The starting design is a 75-residue helical minibinder. Its first two helices lie against the strands and an adjoining loop of the target, the large ribosomal subunit protein bL21 from Bacteroidota.

Target sequence: MFAIVELGGKQFKITEGKKLYIDRLNAELESILEVDKVYLIANDEGVKVGKPIVEGAKVTIKVLEHLKGPKVTVFKKKRRKGYRVKKGFRPYLTKVEVLNIKA

Starting design: DYEEVFELLFRTLAKAIKKSAPSGKGEVVESYIKKIVRKINSAEESAEEGDEEEVEELIDAATALMQKMQELLSQ

The binder's first helix sets Phe10 against target Phe2, Ile4 and Lys13, and Ile17 against target Tyr39, Leu40, Val49, Gly50 and Pro52. Its second helix covers target Val47 and Val49. Salt bridges join binder Lys18, Glu30 and Glu44 to target Glu6, Lys51 and Lys13, respectively.

Plausible as they may be, all structures and binding effects here are computed, not measured. Each step makes substitutions in the working design, the best binder so far, and is judged against it.

## Step 1: position 34

Q: Is predicted binding impaired by changing lysine 34 to valine?

A: No, it's preserved. On the second helix, Lys34 rests against target Val47, and valine does the same. The contact probably relies on the hydrocarbon part of lysine rather than its charge. With nothing gained, the working design keeps lysine.

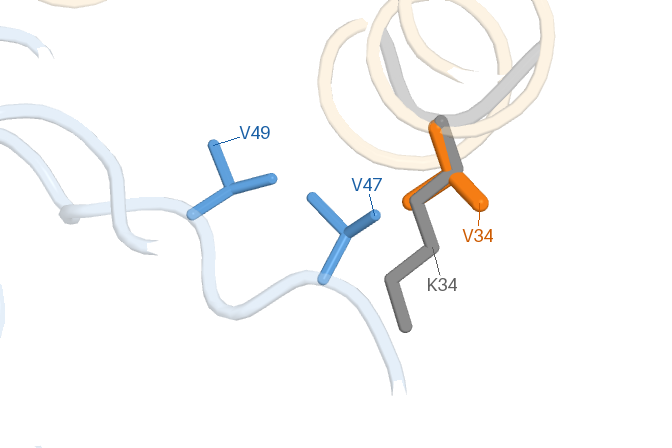
Lysine 34 to valine near target Val47 and Val49, with the old side chain gray, the new one orange and target residues blue. These views use one predicted model apiece and draw its polar contacts as dashes; the text goes by what most predictions agree on, which may be fewer bonds.

## Step 2: positions 10, 17 and 21

Q: Can you tell whether changing phenylalanine 10 to tyrosine, isoleucine 17 to arginine and alanine 21 to leucine damages the interface?

A: Yes, predicted binding suffers greatly, and the variant is dropped. These first-helix residues had covered the target from Phe2 to Pro52, but now no reliable bound arrangement emerges. Arginine's charge in the largely nonpolar site around target Leu40 and Val49 is a plausible cause, though the substitutions are not separated here.

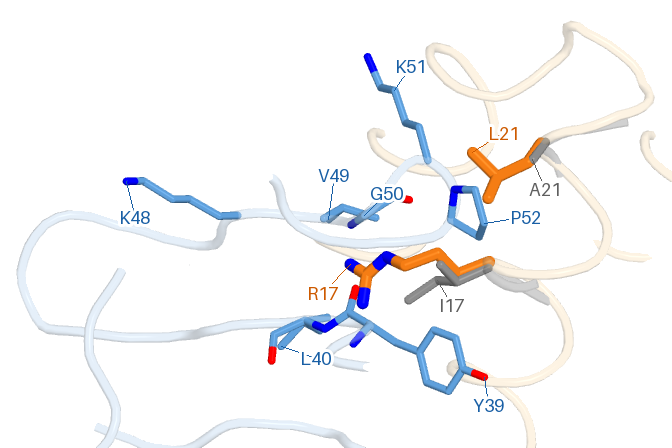
Isoleucine 17 to arginine and alanine 21 to leucine, overlaid on the earlier pose near target Tyr39, Val49 and Pro52.

## Step 3: position 17

Q: Good or bad for predicted binding: isoleucine 17 to methionine?

A: Very bad, so isoleucine stays. Ile17 nestles between target Tyr39, Leu40 and the stretch from Val49 to Pro52, whereas the methionine variant cannot be placed with confidence. Both side chains are hydrophobic, which suggests that the site also needs isoleucine's compact, branched shape.

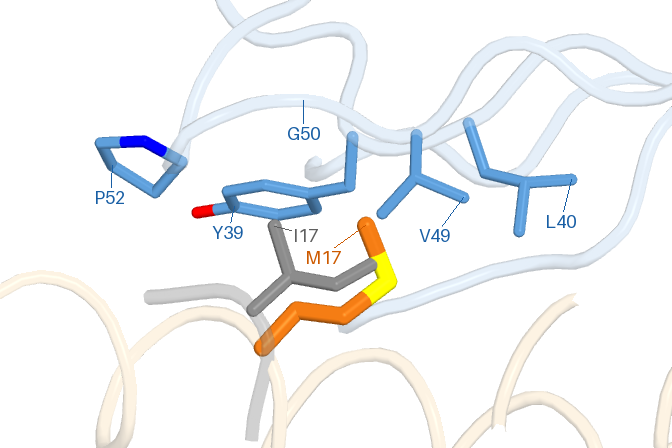
Isoleucine 17 to methionine among target Tyr39, Leu40, Val49, Gly50 and Pro52.

## Step 4: position 18

Q: Would changing lysine 18 to phenylalanine tighten or loosen the modelled grip on the target?

A: Loosen it. Lys18, on the first helix, pairs with target Glu6 and lies along target Tyr39. Phenylalanine gives up both and meets target Pro52 instead, apparently a poor trade for the salt bridge. Lysine remains.

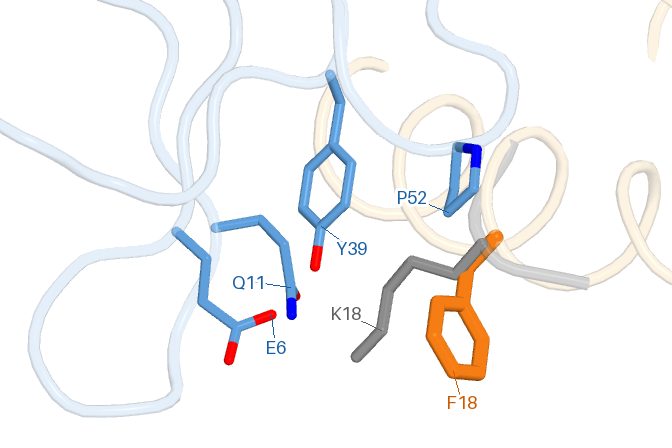
Lysine 18 to phenylalanine near target Glu6, Tyr39 and Pro52.

## Step 5: position 10

Q: True or false: with phenylalanine 10 changed to tyrosine, the binder is predicted to hold less tightly than the working design.

A: False; it is predicted to hold more tightly, and Tyr10 joins the working design. Both rings lie against target Phe2, Ile4 and Lys13, so the contacts do not explain the gain. The added hydroxyl may suit a partly exposed spot beside a lysine. Tyrosine alone is therefore unlikely to have caused the loss in step 2.

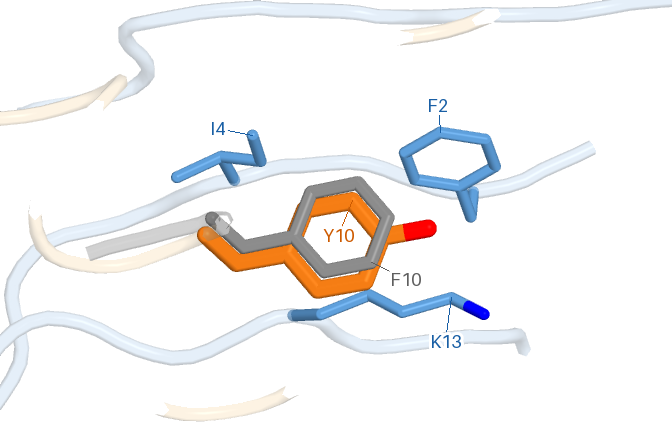
Phenylalanine 10 to tyrosine beside target Phe2, Ile4 and Lys13.

## Step 6: positions 10, 13 and 30

Q: Is predicted binding impaired by changing tyrosine 10 to serine, leucine 13 to histidine and glutamate 30 to serine?

A: Yes, severely, and none is kept. Binder Tyr10 and Leu13 had covered target Ile4, while Glu30 touched target Val49 and paired with Lys51. The variant has no dependable pose. Losing nonpolar cover and a salt bridge together could account for this, but the blame cannot be divided.

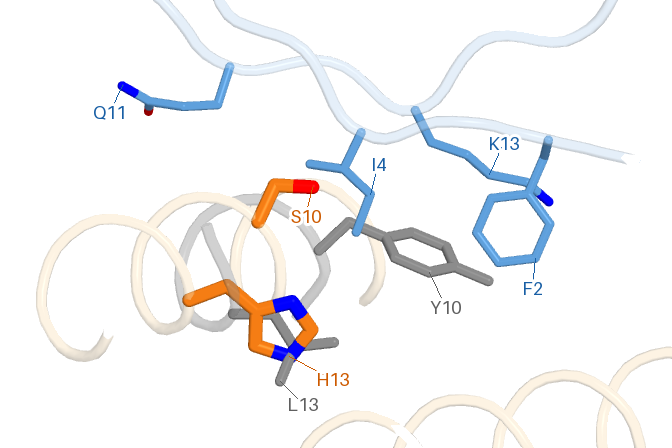
Tyrosine 10 to serine and leucine 13 to histidine, overlaid on the earlier pose near target Phe2, Ile4 and Lys13.

## Step 7: positions 17, 18 and 33

Q: Would you say that changing isoleucine 17 to histidine, lysine 18 to valine and isoleucine 33 to tyrosine damages the interface?

A: Yes, predicted binding suffers badly, and the working design stands. Both isoleucines had pressed on target Val49, and the lysine had paired with target Glu6. How the variant would sit is uncertain. Steps 3 and 4 make positions 17 and 18 suspects, though a bulky tyrosine could contribute too.

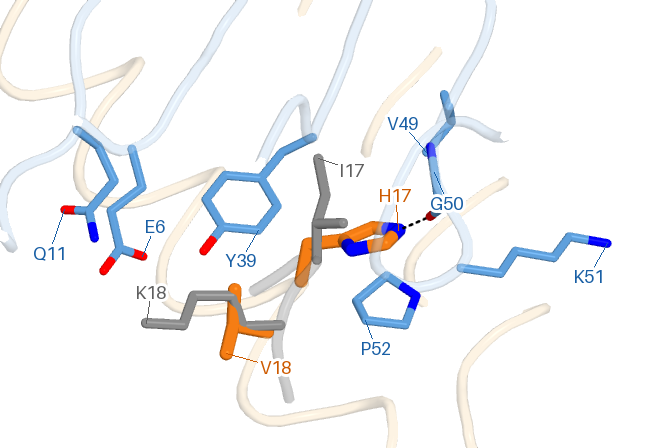
Isoleucine 17 to histidine and lysine 18 to valine near target Glu6, Tyr39, Val49 and Pro52.

## Step 8: position 34

Q: Good or bad for predicted binding: lysine 34 to aspartate?

A: Very bad, so lysine stays. In the working design, Lys34 lies across target Val47 and Val49, but aspartate only grazes Val47. Binder Ile33 picks up target Leu40 and Val47, while binder Leu13 loses target Ile4 and binder Glu30 loses target Val49. Since valine was tolerated, the likely problem is a short, charged side chain offering little hydrocarbon surface.

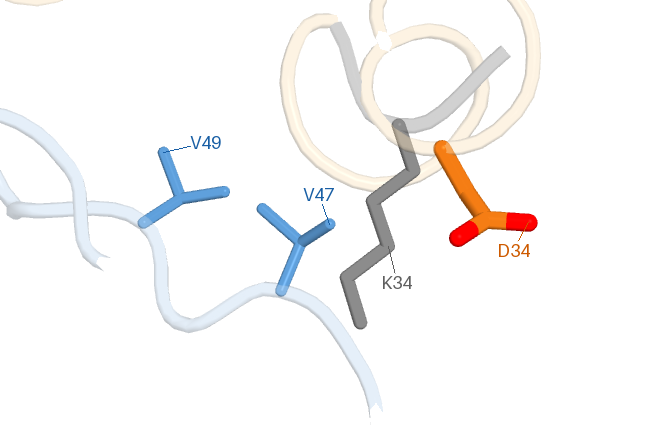
Lysine 34 to aspartate beside target Val47 and Val49.

## Step 9: positions 10, 30 and 41

Q: Would changing tyrosine 10 to histidine, glutamate 30 to alanine and asparagine 41 to phenylalanine tighten or loosen the modelled grip?

A: Loosen it greatly, and the set is discarded. Histidine keeps target Ile4 and Lys13 but loses Phe2. Alanine still touches target Val49 but cannot pair with Lys51. On the second helix, Phe41 hardly reaches target Phe2, just like the asparagine. Either lost contact might matter, and nothing new compensates.

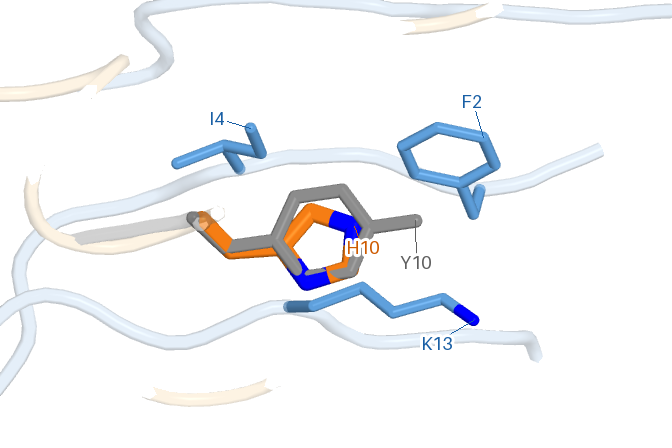
Tyrosine 10 to histidine near target Phe2, Ile4 and Lys13.

## Step 10: position 14

Q: True or false: changing alanine 14 to isoleucine is predicted to weaken binding.

A: True, and by a lot, so it is not adopted. Ala14, on the first helix, sits against target Gln11 and Tyr39. Isoleucine adds target Ile4, but binder Arg11, Leu13 and Ile17 lose their contacts with target Gln11, Ile4 and Leu40, respectively. The larger side chain seems to prop the helix away from the surface.

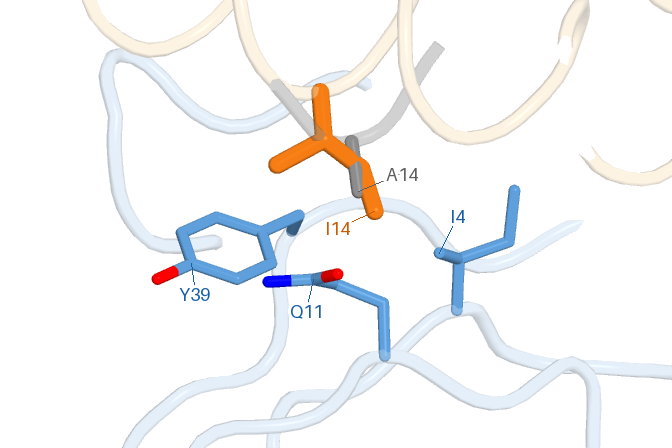
Alanine 14 to isoleucine near target Ile4, Gln11 and Tyr39.

## Step 11: position 37

Q: Is predicted binding impaired by changing valine 37 to glutamate?

A: Yes, heavily, so valine remains. Val37, on the second helix, touches target Phe2. Glutamate keeps that contact and reaches target Val47, while binder Lys34 slips off target Val49. The likely cost is a carboxylate shielded from water by nonpolar neighbors, with no partner for its charge.

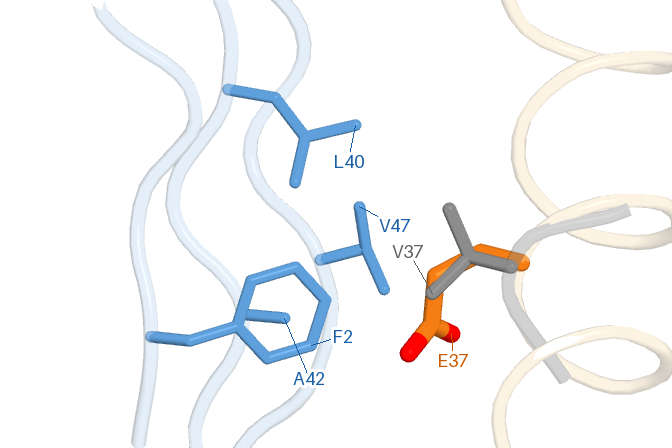
Valine 37 to glutamate among target Phe2, Leu40, Ala42 and Val47.

## Step 12: position 33

Q: Can you tell whether changing isoleucine 33 to valine damages the interface?

A: No damage is evident; predicted binding holds. The smaller branched side chain still meets target Val49 from the second helix. Binder Glu30 gains packing against target Lys51, while binder Leu13 loses target Ile4, and these shifts may offset each other. The working design keeps isoleucine.

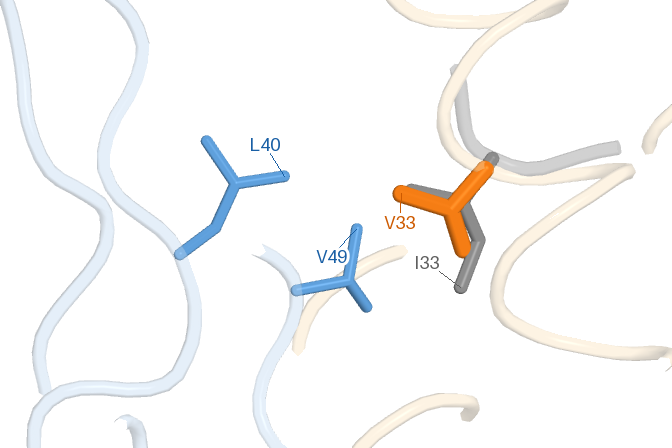
Isoleucine 33 to valine beside target Leu40 and Val49.

## Step 13: positions 14, 33 and 41

Q: Good or bad for predicted binding: alanine 14 to glycine, isoleucine 33 to valine and asparagine 41 to methionine?

A: Good, and all three enter the working design. Gly14 only brushes target Ile4, Gln11 and Tyr39, and Val33 keeps target Val49. Met41 settles against target Phe2, which asparagine scarcely reached, and binder Glu30 again packs against target Lys51.

Valine alone was neutral, which points to the other substitutions or the combination. Flexible methionine may cover the aromatic ring well, and glycine may let the helix sit closer, but neither is tested alone.

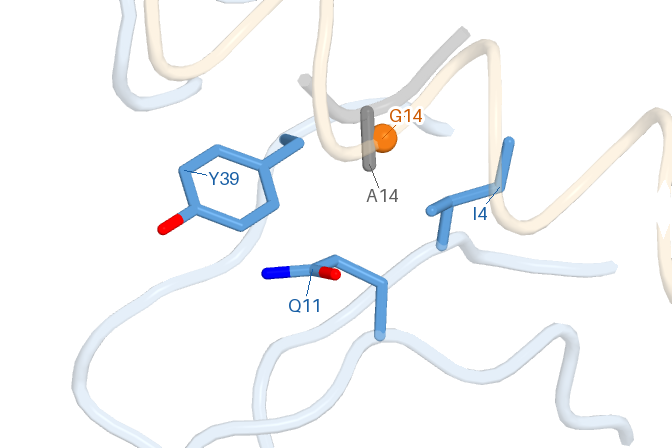
Alanine 14 to glycine near target Ile4, Gln11 and Tyr39.

## Step 14: positions 21, 33 and 44

Q: Would changing alanine 21 to glycine, valine 33 to glutamate and glutamate 44 to arginine tighten or loosen the modelled grip?

A: Loosen it sharply, and none is carried forward. The original residues met target Pro52, Val49 and Lys13, respectively, but the variant finds no convincing placement. Glu33 would bring a charge to a nonpolar contact, and Arg44 would turn a salt bridge into repulsion. Either could be responsible.

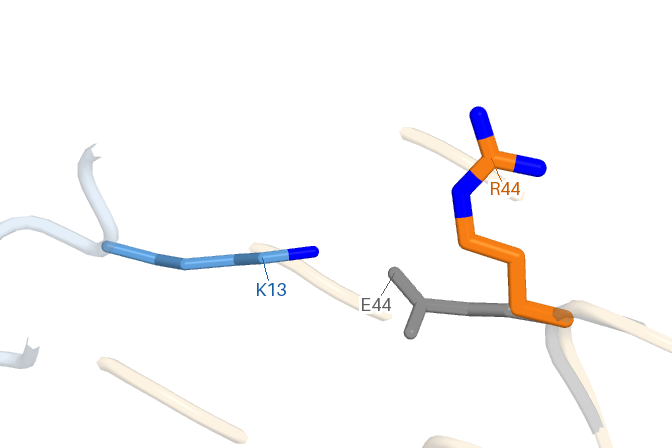
Glutamate 44 to arginine, overlaid on the earlier pose beside target Lys13.

## Step 15: positions 18, 21 and 30

Q: True or false: changing lysine 18 to aspartate, alanine 21 to leucine and glutamate 30 to leucine is predicted to weaken binding.

A: True, so the working design stands. Asp18 keeps contact with target Tyr39 and hydrogen bonds to it, but puts a negative charge near target Glu6. Leu21 touches target Pro52, as alanine did. Leu30 retains target Val49 but loses Lys51, and binder Lys34 leaves target Val47. The lost salt bridges and new repulsion probably outweigh the hydrogen bond.

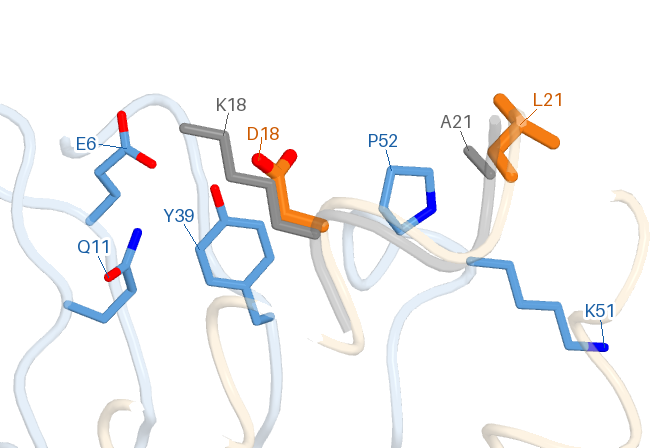
Lysine 18 to aspartate and alanine 21 to leucine near target Glu6, Tyr39 and Pro52.

## Step 16: positions 15, 21 and 55

Q: Is predicted binding impaired by changing lysine 15 to arginine, alanine 21 to glycine and valine 55 to threonine?

A: No, it's about the same, and the substitutions are not kept. Position 15, on the first helix, only skims target Gln11 with either side chain, and position 55, on the third, makes no lasting target contact. Gly21 nearly loses target Pro52, suggesting that this contact is minor and that glycine was not the main problem in step 14.

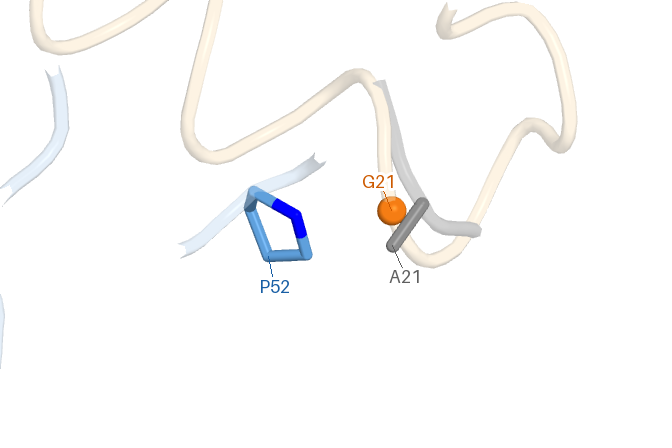
Alanine 21 to glycine beside target Pro52.

## What the target wants

The best design comes from step 13 and carries Tyr10, Gly14, Val33 and Met41. It is predicted to bind far better than the starting design, with a confidently modelled interface.

Final design: DYEEVFELLYRTLGKAIKKSAPSGKGEVVESYVKKIVRKIMSAEESAEEGDEEEVEELIDAATALMQKMQELLSQ

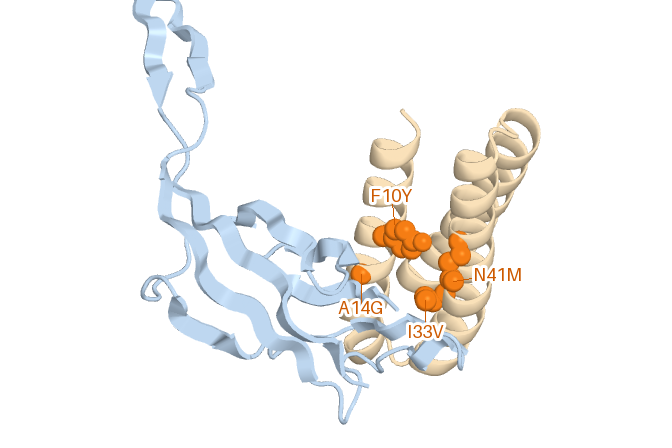
The final complex, with the target pale blue, the binder pale orange and side chains that differ from the start as orange spheres.

The predictions favor nonpolar cover over the target's strands. Binder position 17 appears especially demanding, with isoleucine preferred even to methionine in the site around target Tyr39 and Val49. Position 10 favors a large aromatic ring, best of all tyrosine, over target Phe2, Ile4 and Lys13, with binder Leu13 alongside. Position 14 should stay small, as alanine or glycine.

On the second helix, the predictions favor valine or isoleucine at 33, lysine or valine at 34, and valine at 37, facing target Val49, Val47 and Phe2. Methionine at 41 adds cover on target Phe2, although its separate contribution is unknown.

Around this core, they favor keeping binder Lys18 opposite target Glu6, binder Glu30 opposite target Lys51, and binder Glu44 opposite target Lys13, though the glutamates were changed only alongside other residues. Binder positions 15, 21 and 55 seem to tolerate modest changes. The things to avoid are bulk at 14, replacement of Ile17, acidic side chains against the target's nonpolar patch, and like charges where salt bridges form.